# Redesigning a minibinder against a Roadblock/LC7 domain

The target is a Roadblock/LC7 domain-containing protein from Xanthomonadales. The binder is a 63-residue minibinder. Every structure here is a computed model, and whether a mutation strengthens, weakens or preserves binding is likewise judged by computation, not measured.

Target sequence: MRRAPLLSKTATECANRALLQLGESSPGIQLAVLTSADGFEVACYRAHGAESAAAKVAAMTSSLTALADAISRETGLRNAHNLIIESETGTVVLLSLRQTRQPLSLAIVASKQAILGHLLWAARNAGNALARIVE

Starting binder sequence: VELRGNEIIYTDPELKIRVRLTFPDDSDLKDVDADEAARRLEAASPVLRDFADLLDELGGANN

Predicted complex (target, then binder):
Amino acid sequence: MRRAPLLSKTATECANRALLQLGESSPGIQLAVLTSADGFEVACYRAHGAESAAAKVAAMTSSLTALADAISRETGLRNAHNLIIESETGTVVLLSLRQTRQPLSLAIVASKQAILGHLLWAARNAGNALARIVE
Amino acid sequence: VELRGNEIIYTDPELKIRVRLTFPDDSDLKDVDADEAARRLEAASPVLRDFADLLDELGGANN
Repeated sequence: MRRAPLLSKTATECANRALLQLGESSPGIQLAVLTSADGFEVACYRAHGAESAAAKVAAMTSSLTALADAISRETGLRNAHNLIIESETGTVVLLSLRQTRQPLSLAIVASKQAILGHLLWAARNAGNALARIVE
Repeated sequence: VELRGNEIIYTDPELKIRVRLTFPDDSDLKDVDADEAARRLEAASPVLRDFADLLDELGGANN
């Protein structure tokens, strides 16, 4: 096996289902991507119109996760819980899943209709469910 | 760059975004080198621009 798959086929299906529930539970979510540390898409939820963005988001998430880790290392802090990008047009939430053997990140892209507090709550719940799936 | 409680906050007026890194609640940010954190976030401007562009495309289509 030249490259071990990050998740089994069954775990991937469960992760996709968990992300689907996340996308349906919180208004405004356009895209939710479970991302490997290497920047690969593991599972995703796409609202209508968010075609091939998941792979780009996975790579961008890996870059920002590495940045957050570098800041933490240089400052002597433990790794950040989350990174949030806010703009007039929407919000990005990056949540690190530290309970897993493999470091994973959940990236959520939401429209301006999303309420940040509700979005963070939904993201944390989804992260907990994903951590149980991917161990 | 602003250090508030357990958060590092970076505002990019060109991209019109605010970036917030949240650390564990017991984190002590008083020893954080704010200038170094700012340099790292500014150096990440290409990926921050990619996210800002994505938000405009997916989440901010005008009606």

In the starting model, the binder's third strand (Ile17 to Thr22) pairs backbone to backbone with the target strand around His81 to Glu86. The loop after it, with Phe23, Pro24 and Leu29, covers the target's Leu77, Arg78, Ala80 and His81. The binder's long helix then crosses a greasy surface built from target residues Met60, Leu64, Leu67, Ile71, Ile85 and Val92. Along that helix, Arg40 forms a salt bridge with the target's Glu74, and Leu55 rests on Gly90, Thr91 and Val92. This design is the first template.

## Trial 1: Thr22Val and Glu57Val

Thr22, on the pairing strand, hydrogen-bonds to the target's Asn82 in addition to its backbone bonds with His81 and Asn82. Glu57, on the helix, has no steady target contact. The double mutant scores level with the template, which stays. Val22 keeps the backbone pairing and packs on Asn82, while Val57 still touches nothing. The preserved pairing probably makes up for the lost polar contact.

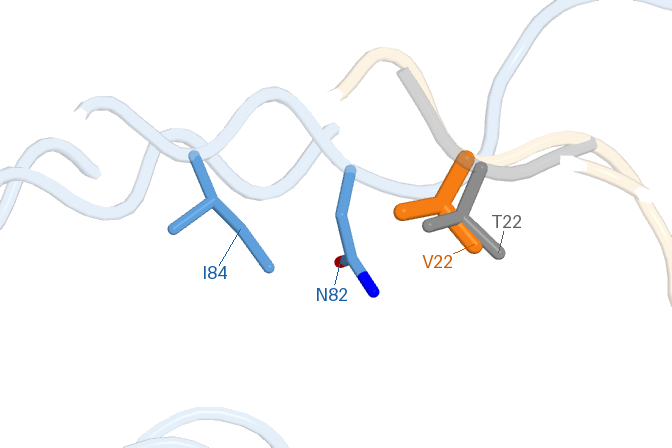
Close-up of Thr22Val, with the old side chain gray, the new one orange and the target's Asn82 and Ile84 blue. These views use one predicted model apiece and draw its polar contacts as dashes; the text follows the consensus of the predictions, so the two can differ.

## Trial 2: Glu36Arg and Leu48Phe

Both sites are on the helix. Glu36 sits near the target's Glu74, a like charge, and Leu48 packs on Leu64. With both mutations, the design is predicted to bind about as well as before, so the template is unchanged. Arg36 now packs on Glu74, and Phe48 reaches Leu64, Leu67 and Ile85. Val47 loses Met60, which may offset part of the gain.

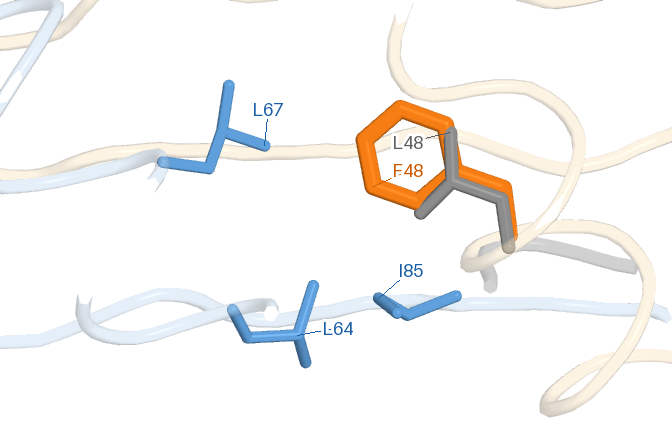
Close-up of Leu48Phe beside the target's Leu64, Leu67 and Ile85.

## Trial 3: Leu54Gln and Leu55Asp

Near the helix's end, Leu54 packs on the target's Val109 and Leu55 on Gly90, Thr91 and Val92. The double mutant is a poorer predicted binder and is dropped. Gln54 shifts to Lys56 and Val57, Asp55 touches only Val109, and neighboring Asp56 loses its hydrogen bond to Thr89. A charged side chain probably suits this mostly greasy patch badly, though the pair cannot be separated.

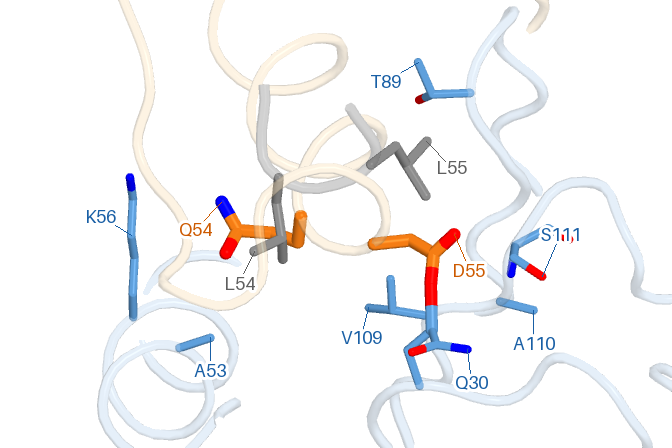
Close-up of Leu54Gln and Leu55Asp with the target's Gln30, Ala53, Lys56, Thr89, Val109, Ala110 and Ser111.

## Trial 4: Leu29Glu and Arg40Asn

Leu29, in the loop, packs on the target's Leu77. Arg40 packs on Leu67, Ala70 and Ile71 and holds the salt bridge with Glu74. Together the mutations are expected to give a weaker binder, and the template stands. Glu29 finds no steady contact, and Asn40 keeps only Ile71. Asparagine is shorter and uncharged, so the lost salt bridge is a likely contributor, as is the lost greasy contact at 29.

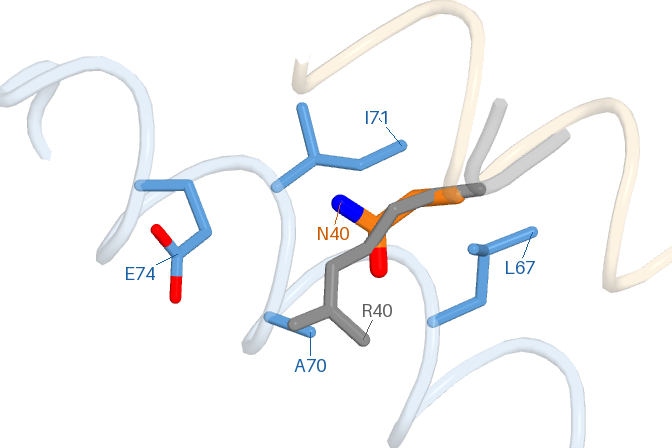
Close-up of Arg40Asn with the target's Leu67, Ala70, Ile71 and Glu74.

## Trial 5: Leu48Pro and Leu58Val

Leu48 packs on the target's Leu64 from mid-helix, while Leu58, at the helix's end, packs on Gln30 and Ala50. This variant scores below the template and is set aside. Pro48 touches nothing steadily, and Val58 keeps Gln30 alone. Proline tends to disrupt helices, which is a plausible cause; Arg40 and Val47 also lose contacts nearby.

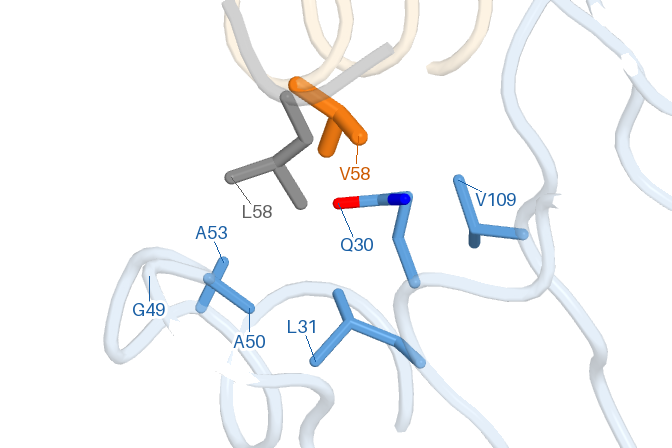
Close-up of Leu58Val with the target's Gln30, Leu31, Gly49, Ala50, Ala53 and Val109.

## Trial 6: Arg20Tyr and Phe23Trp

Arg20, on the strand, pairs with the target's Ile84 through its backbone and forms a salt bridge with Glu86. Phe23, just beyond, packs on Leu77 and Ala80. No clear change in predicted binding follows, and the template remains. Tyr20 keeps the pairing and packs on Ile84 and Glu86. Trp23 adds packing on Ile71 and hydrogen bonds to Ser72 and the backbone of Arg78. These gains may balance the lost salt bridge.

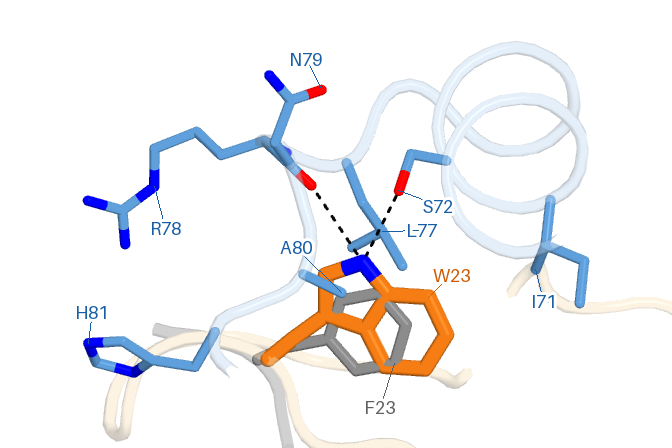
Close-up of Phe23Trp with the target's Ile71, Ser72, Leu77, Arg78, Asn79, Ala80 and His81.

## Trial 7: Arg40Glu and Leu55Ala

The mutations replace the helix's salt-bridge partner to the target's Glu74 and the leucine packed on Gly90, Thr91 and Val92. The result is a poorer predicted binder, so neither is kept. Glu40 places a like charge near Glu74, and Ala55 reaches only Gly90. Repulsion at one site and a smaller side chain at the other both fit the drop, but their shares are unknown.

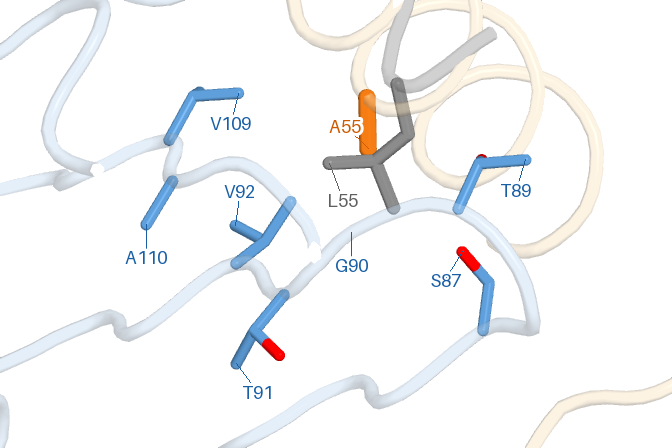
Close-up of Leu55Ala with the target's Ser87, Thr89, Gly90, Thr91, Val92, Val109 and Ala110.

## Trial 8: Arg18Glu and Leu58Arg

Arg18 meets the target's Glu86 through backbone hydrogen bonds, and Leu58 packs on Gln30 and Ala50. The pair is predicted to bind as well as the template, which carries on unchanged. Glu18 retains the backbone pairing despite a like charge near Glu86. Arg58 keeps both old contacts, and its side chain hydrogen-bonds to the backbone of Gly49, perhaps compensating for that charge.

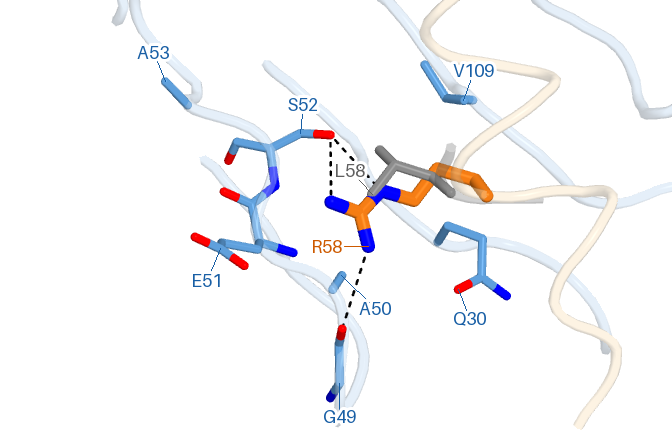
Close-up of Leu58Arg with the target's Gln30, Gly49, Ala50, Glu51, Ser52, Ala53 and Val109.

## Trial 9: Asp28Phe and Val32His

Asp28, in the loop, only grazes the target's Leu77. Val32, at the start of the helix, packs on Thr75 and Leu77. The double mutant is a better predicted binder and becomes the new template, carrying Phe28 and His32. Phe28 still only grazes Leu77, and His32 has no steady contact. Nearby, Asp33 gains Thr75, Ala37 gains Ile71 and Ala44 gains Leu67, while Val47 and Leu48 lose contacts. The contacts do not clearly explain the improvement.

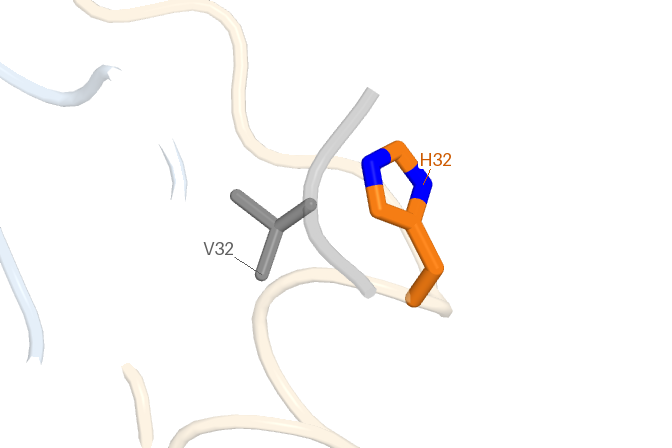
Close-up of Val32His, the old binder laid onto the new pose, with no target residue close enough to be drawn.

## Trial 10: Phe51Tyr and Leu55Ile

Phe51 sits in the greasy center of the interface, on the target's Met60, Leu64, Ile85 and Val92; Leu55 packs on Gly90, Thr91 and Val92. This version scores below the new template and is not adopted. Tyr51 keeps every contact and adds hydrogen bonds to the backbone of Met60 and Thr61, and Ile55 adds Thr89. Only Leu54's contact with Val109 goes missing, so the contacts leave the drop largely unexplained.

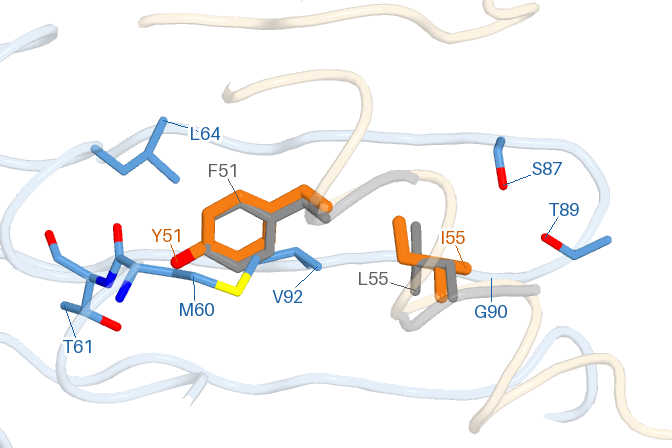
Close-up of Phe51Tyr and Leu55Ile with the target's Met60, Thr61, Leu64, Ser87, Thr89, Gly90 and Val92.

## Trial 11: Arg18Tyr and Leu48Asp

Arg18 pairs through its backbone with the target's Glu86, and in this template Leu48 lies only lightly against Leu64 and Ile85. The double mutant is expected to be a far weaker binder, and the template holds. Tyr18 preserves the pairing, but Asp48 has no steady contact. A negative charge beside a greasy surface is the likelier culprit, though Tyr18 is not cleared.

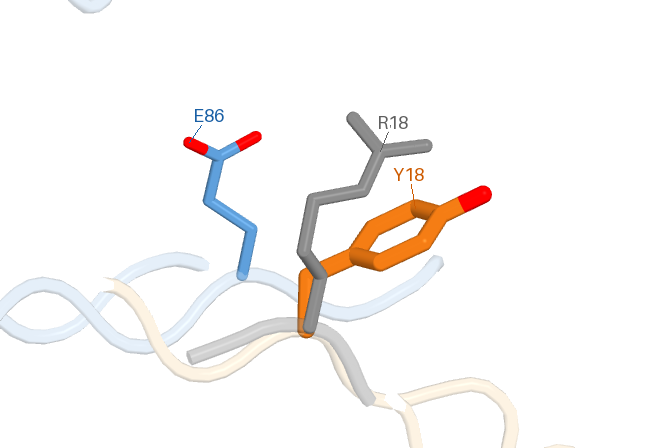
Close-up of Arg18Tyr with the target's Glu86.

## Trial 12: Pro24Asn and Asp33Tyr

Pro24, in the loop, packs on the target's Arg78 and His81; Asp33, at the helix's start, packs on Thr75 and Leu77. Predicted binding falls sharply, and both mutations are discarded. Asn24 makes only loose contacts. Tyr33 stays on Thr75 and hydrogen-bonds to its backbone, but loses Leu77. Asp26 also loses its salt bridge with Arg78, which may account for part of the fall.

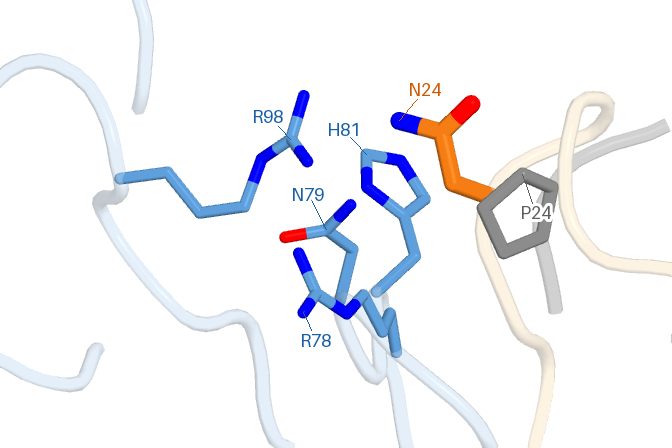
Close-up of Pro24Asn with the target's Arg78, Asn79, His81 and Arg98.

## Trial 13: Leu29Ile and Leu58Thr

Leu29 packs on the target's Leu77, and Leu58 on Gln30. The variant and the template are predicted to be equals, so the template stays. Ile29 keeps Leu77, and Thr58 touches Gln30 and Val109. Isoleucine is as greasy as leucine and similar in size, which probably explains why the loop contact survives.

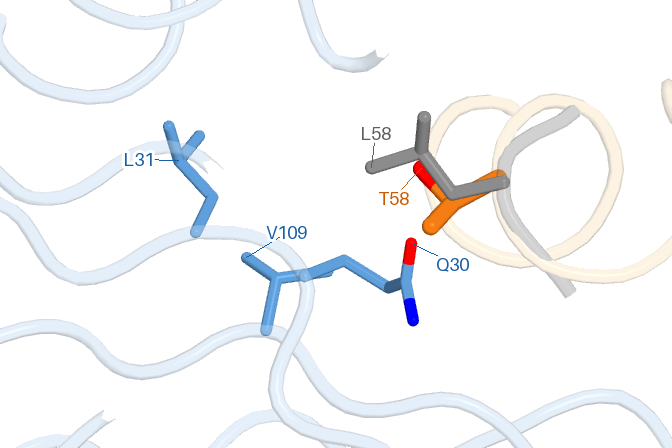
Close-up of Leu58Thr with the target's Gln30, Leu31 and Val109.

## Trial 14: Phe23Tyr and Leu41Phe

Phe23 packs on the target's Leu77 and Ala80, and Leu41, on the helix, on Leu67 and Ile71. Again there is no clear predicted difference, and nothing is carried forward. Tyr23 adds Asn79, and Phe41 adds Leu83. Both replacements remain large and aromatic, which likely preserves the packing.

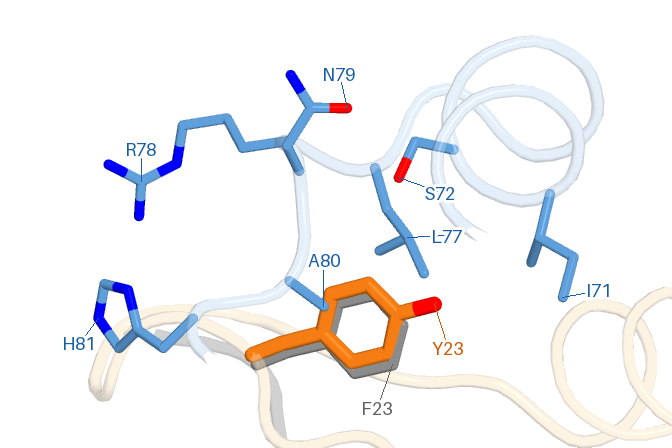
Close-up of Phe23Tyr with the target's Ile71, Ser72, Leu77, Arg78, Asn79, Ala80 and His81.

## Trial 15: Asp26Tyr and Leu55Thr

Asp26, in the loop, forms a salt bridge with the target's Arg78, while Leu55 packs on Gly90, Thr91 and Val92. The double mutant is a poorer predicted binder, leaving the template in place. Tyr26 has no steady contact. Thr55 hydrogen-bonds to Ser87 and Thr89 but packs only on Gly90. The lost salt bridge and the reduced greasy packing may both contribute.

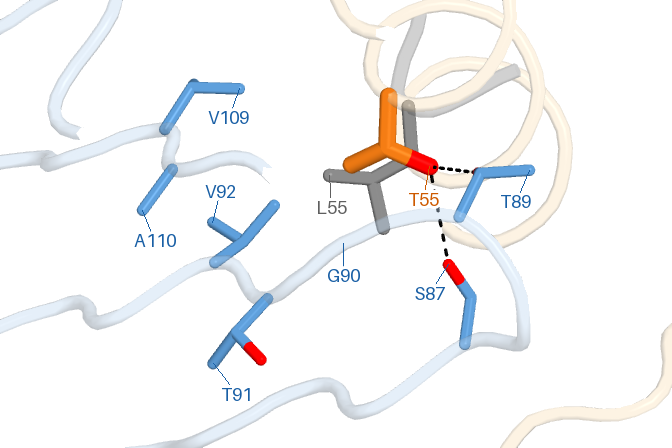
Close-up of Leu55Thr with the target's Ser87, Thr89, Gly90, Thr91, Val92, Val109 and Ala110.

## Trial 16: Arg18Lys and Phe23Tyr

Arg18 again offers backbone pairing to the target's Glu86, and Phe23 packs on Leu77 and Ala80. Predicted binding is essentially unchanged, and the template is retained. Lys18 keeps the pairing and Arg18's positive charge, while Tyr23 once more adds Asn79. Conserved charge and aromaticity fit the flat result.

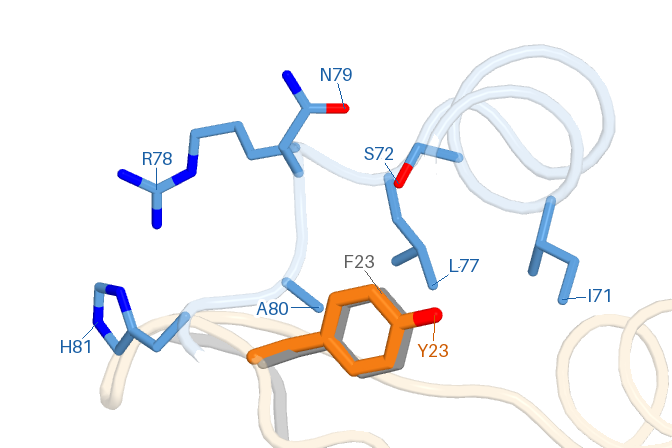
Close-up of Phe23Tyr, here tried alongside Arg18Lys, with the target's Ile71, Ser72, Leu77, Arg78, Asn79, Ala80 and His81.

## Trial 17: Glu36Leu and Ala61Arg

Glu36 packs on the target's Thr75 but lies near the like-charged Glu74. Ala61, in the tail after the helix, has no steady contact. The pair scores above the template and replaces it. Leu36 packs on Glu74 and Thr75, and Arg61 packs on Gly49 and hydrogen-bonds to the backbone of His48. Relief of repulsion may help, but Glu36Arg brought no clear gain in Trial 2, so the new contacts at 61 may matter too.

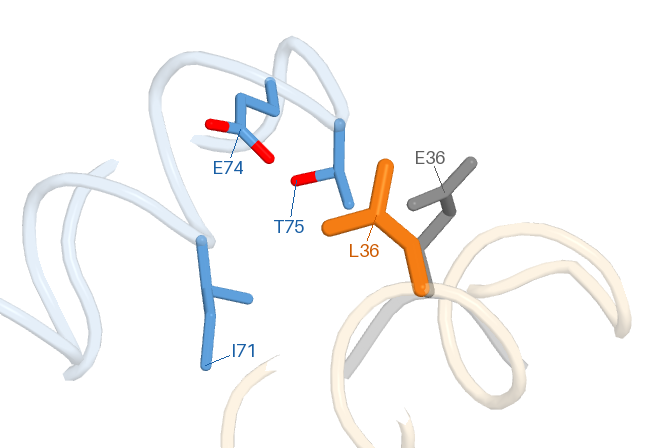
Close-up of Glu36Leu with the target's Ile71, Glu74 and Thr75.

## Trial 18: His32Val and Leu58Met

His32 has no steady target contact, and Leu58 packs on Gln30, Ala50 and Val109. The first mutation restores the starting residue. The double mutant is a far poorer predicted binder, and the template survives. Val32 regains Thr75 and Leu77, but Asp33 and Leu36 lose Thr75, and Ala37 loses Ile71. Met58 touches Gln30 and Leu31 only. The displaced neighbors may outweigh what valine gains.

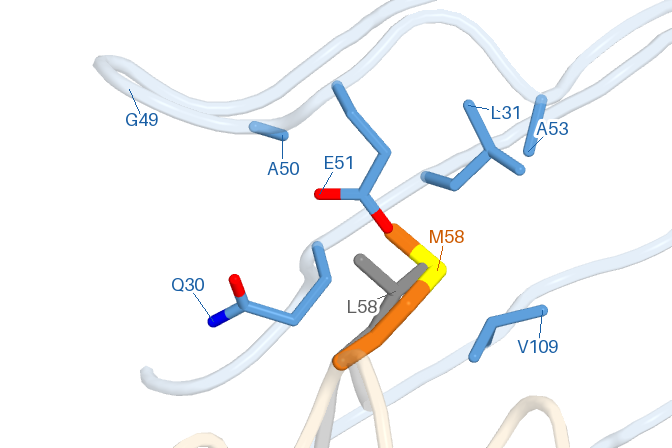
Close-up of Leu58Met with the target's Gln30, Leu31, Gly49, Ala50, Glu51, Ala53 and Val109.

## The final design and what this target wants

The best design is the template from Trial 17, with Asp28Phe, Val32His, Glu36Leu and Ala61Arg. It is predicted to be a far stronger binder than the start.

Final binder sequence: VELRGNEIIYTDPELKIRVRLTFPDDSFLKDHDADLAARRLEAASPVLRDFADLLDELGGRNN

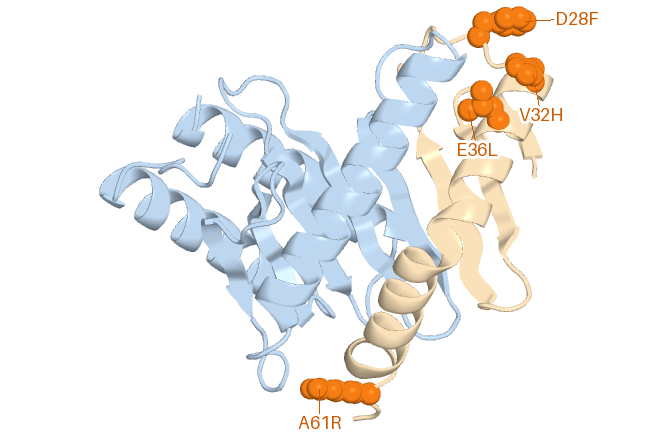
The whole final complex, target pale blue and binder pale orange, with the side chains that differ from the start as orange spheres.

The predictions favor a binder strand paired with the target's His81 to Glu86. On that strand, the side chains at 18 and 20 seem fairly free: Glu18, Lys18 and Tyr20 all coincide with level results, though Tyr18 appears in a steep loss. Position 23 suits a large aromatic, and 29 a greasy side chain to meet Leu77.

On the helix, a leucine at 55 looks valuable. Asp, Ala, Ile and Thr there all coincide with poorer predictions, though always beside a second mutation. Position 48 accepts Leu or Phe; Pro and Asp accompany losses. Arg40 faces the target's Glu74, and both variants lacking its positive charge score lower. Leucine at 36 avoids a like charge near that same glutamate. His32 is favored over valine in both comparisons, for reasons the contacts leave unclear. Position 58 is more forgiving, since Arg and Thr both hold level.

What to avoid, then, is acidic side chains near Glu74 or against the greasy helix surface, proline within the helix, and disruption of the loop at Pro24 and Asp26, where Asp26 meets Arg78. Because every trial pairs two mutations, these remain leanings rather than isolated effects.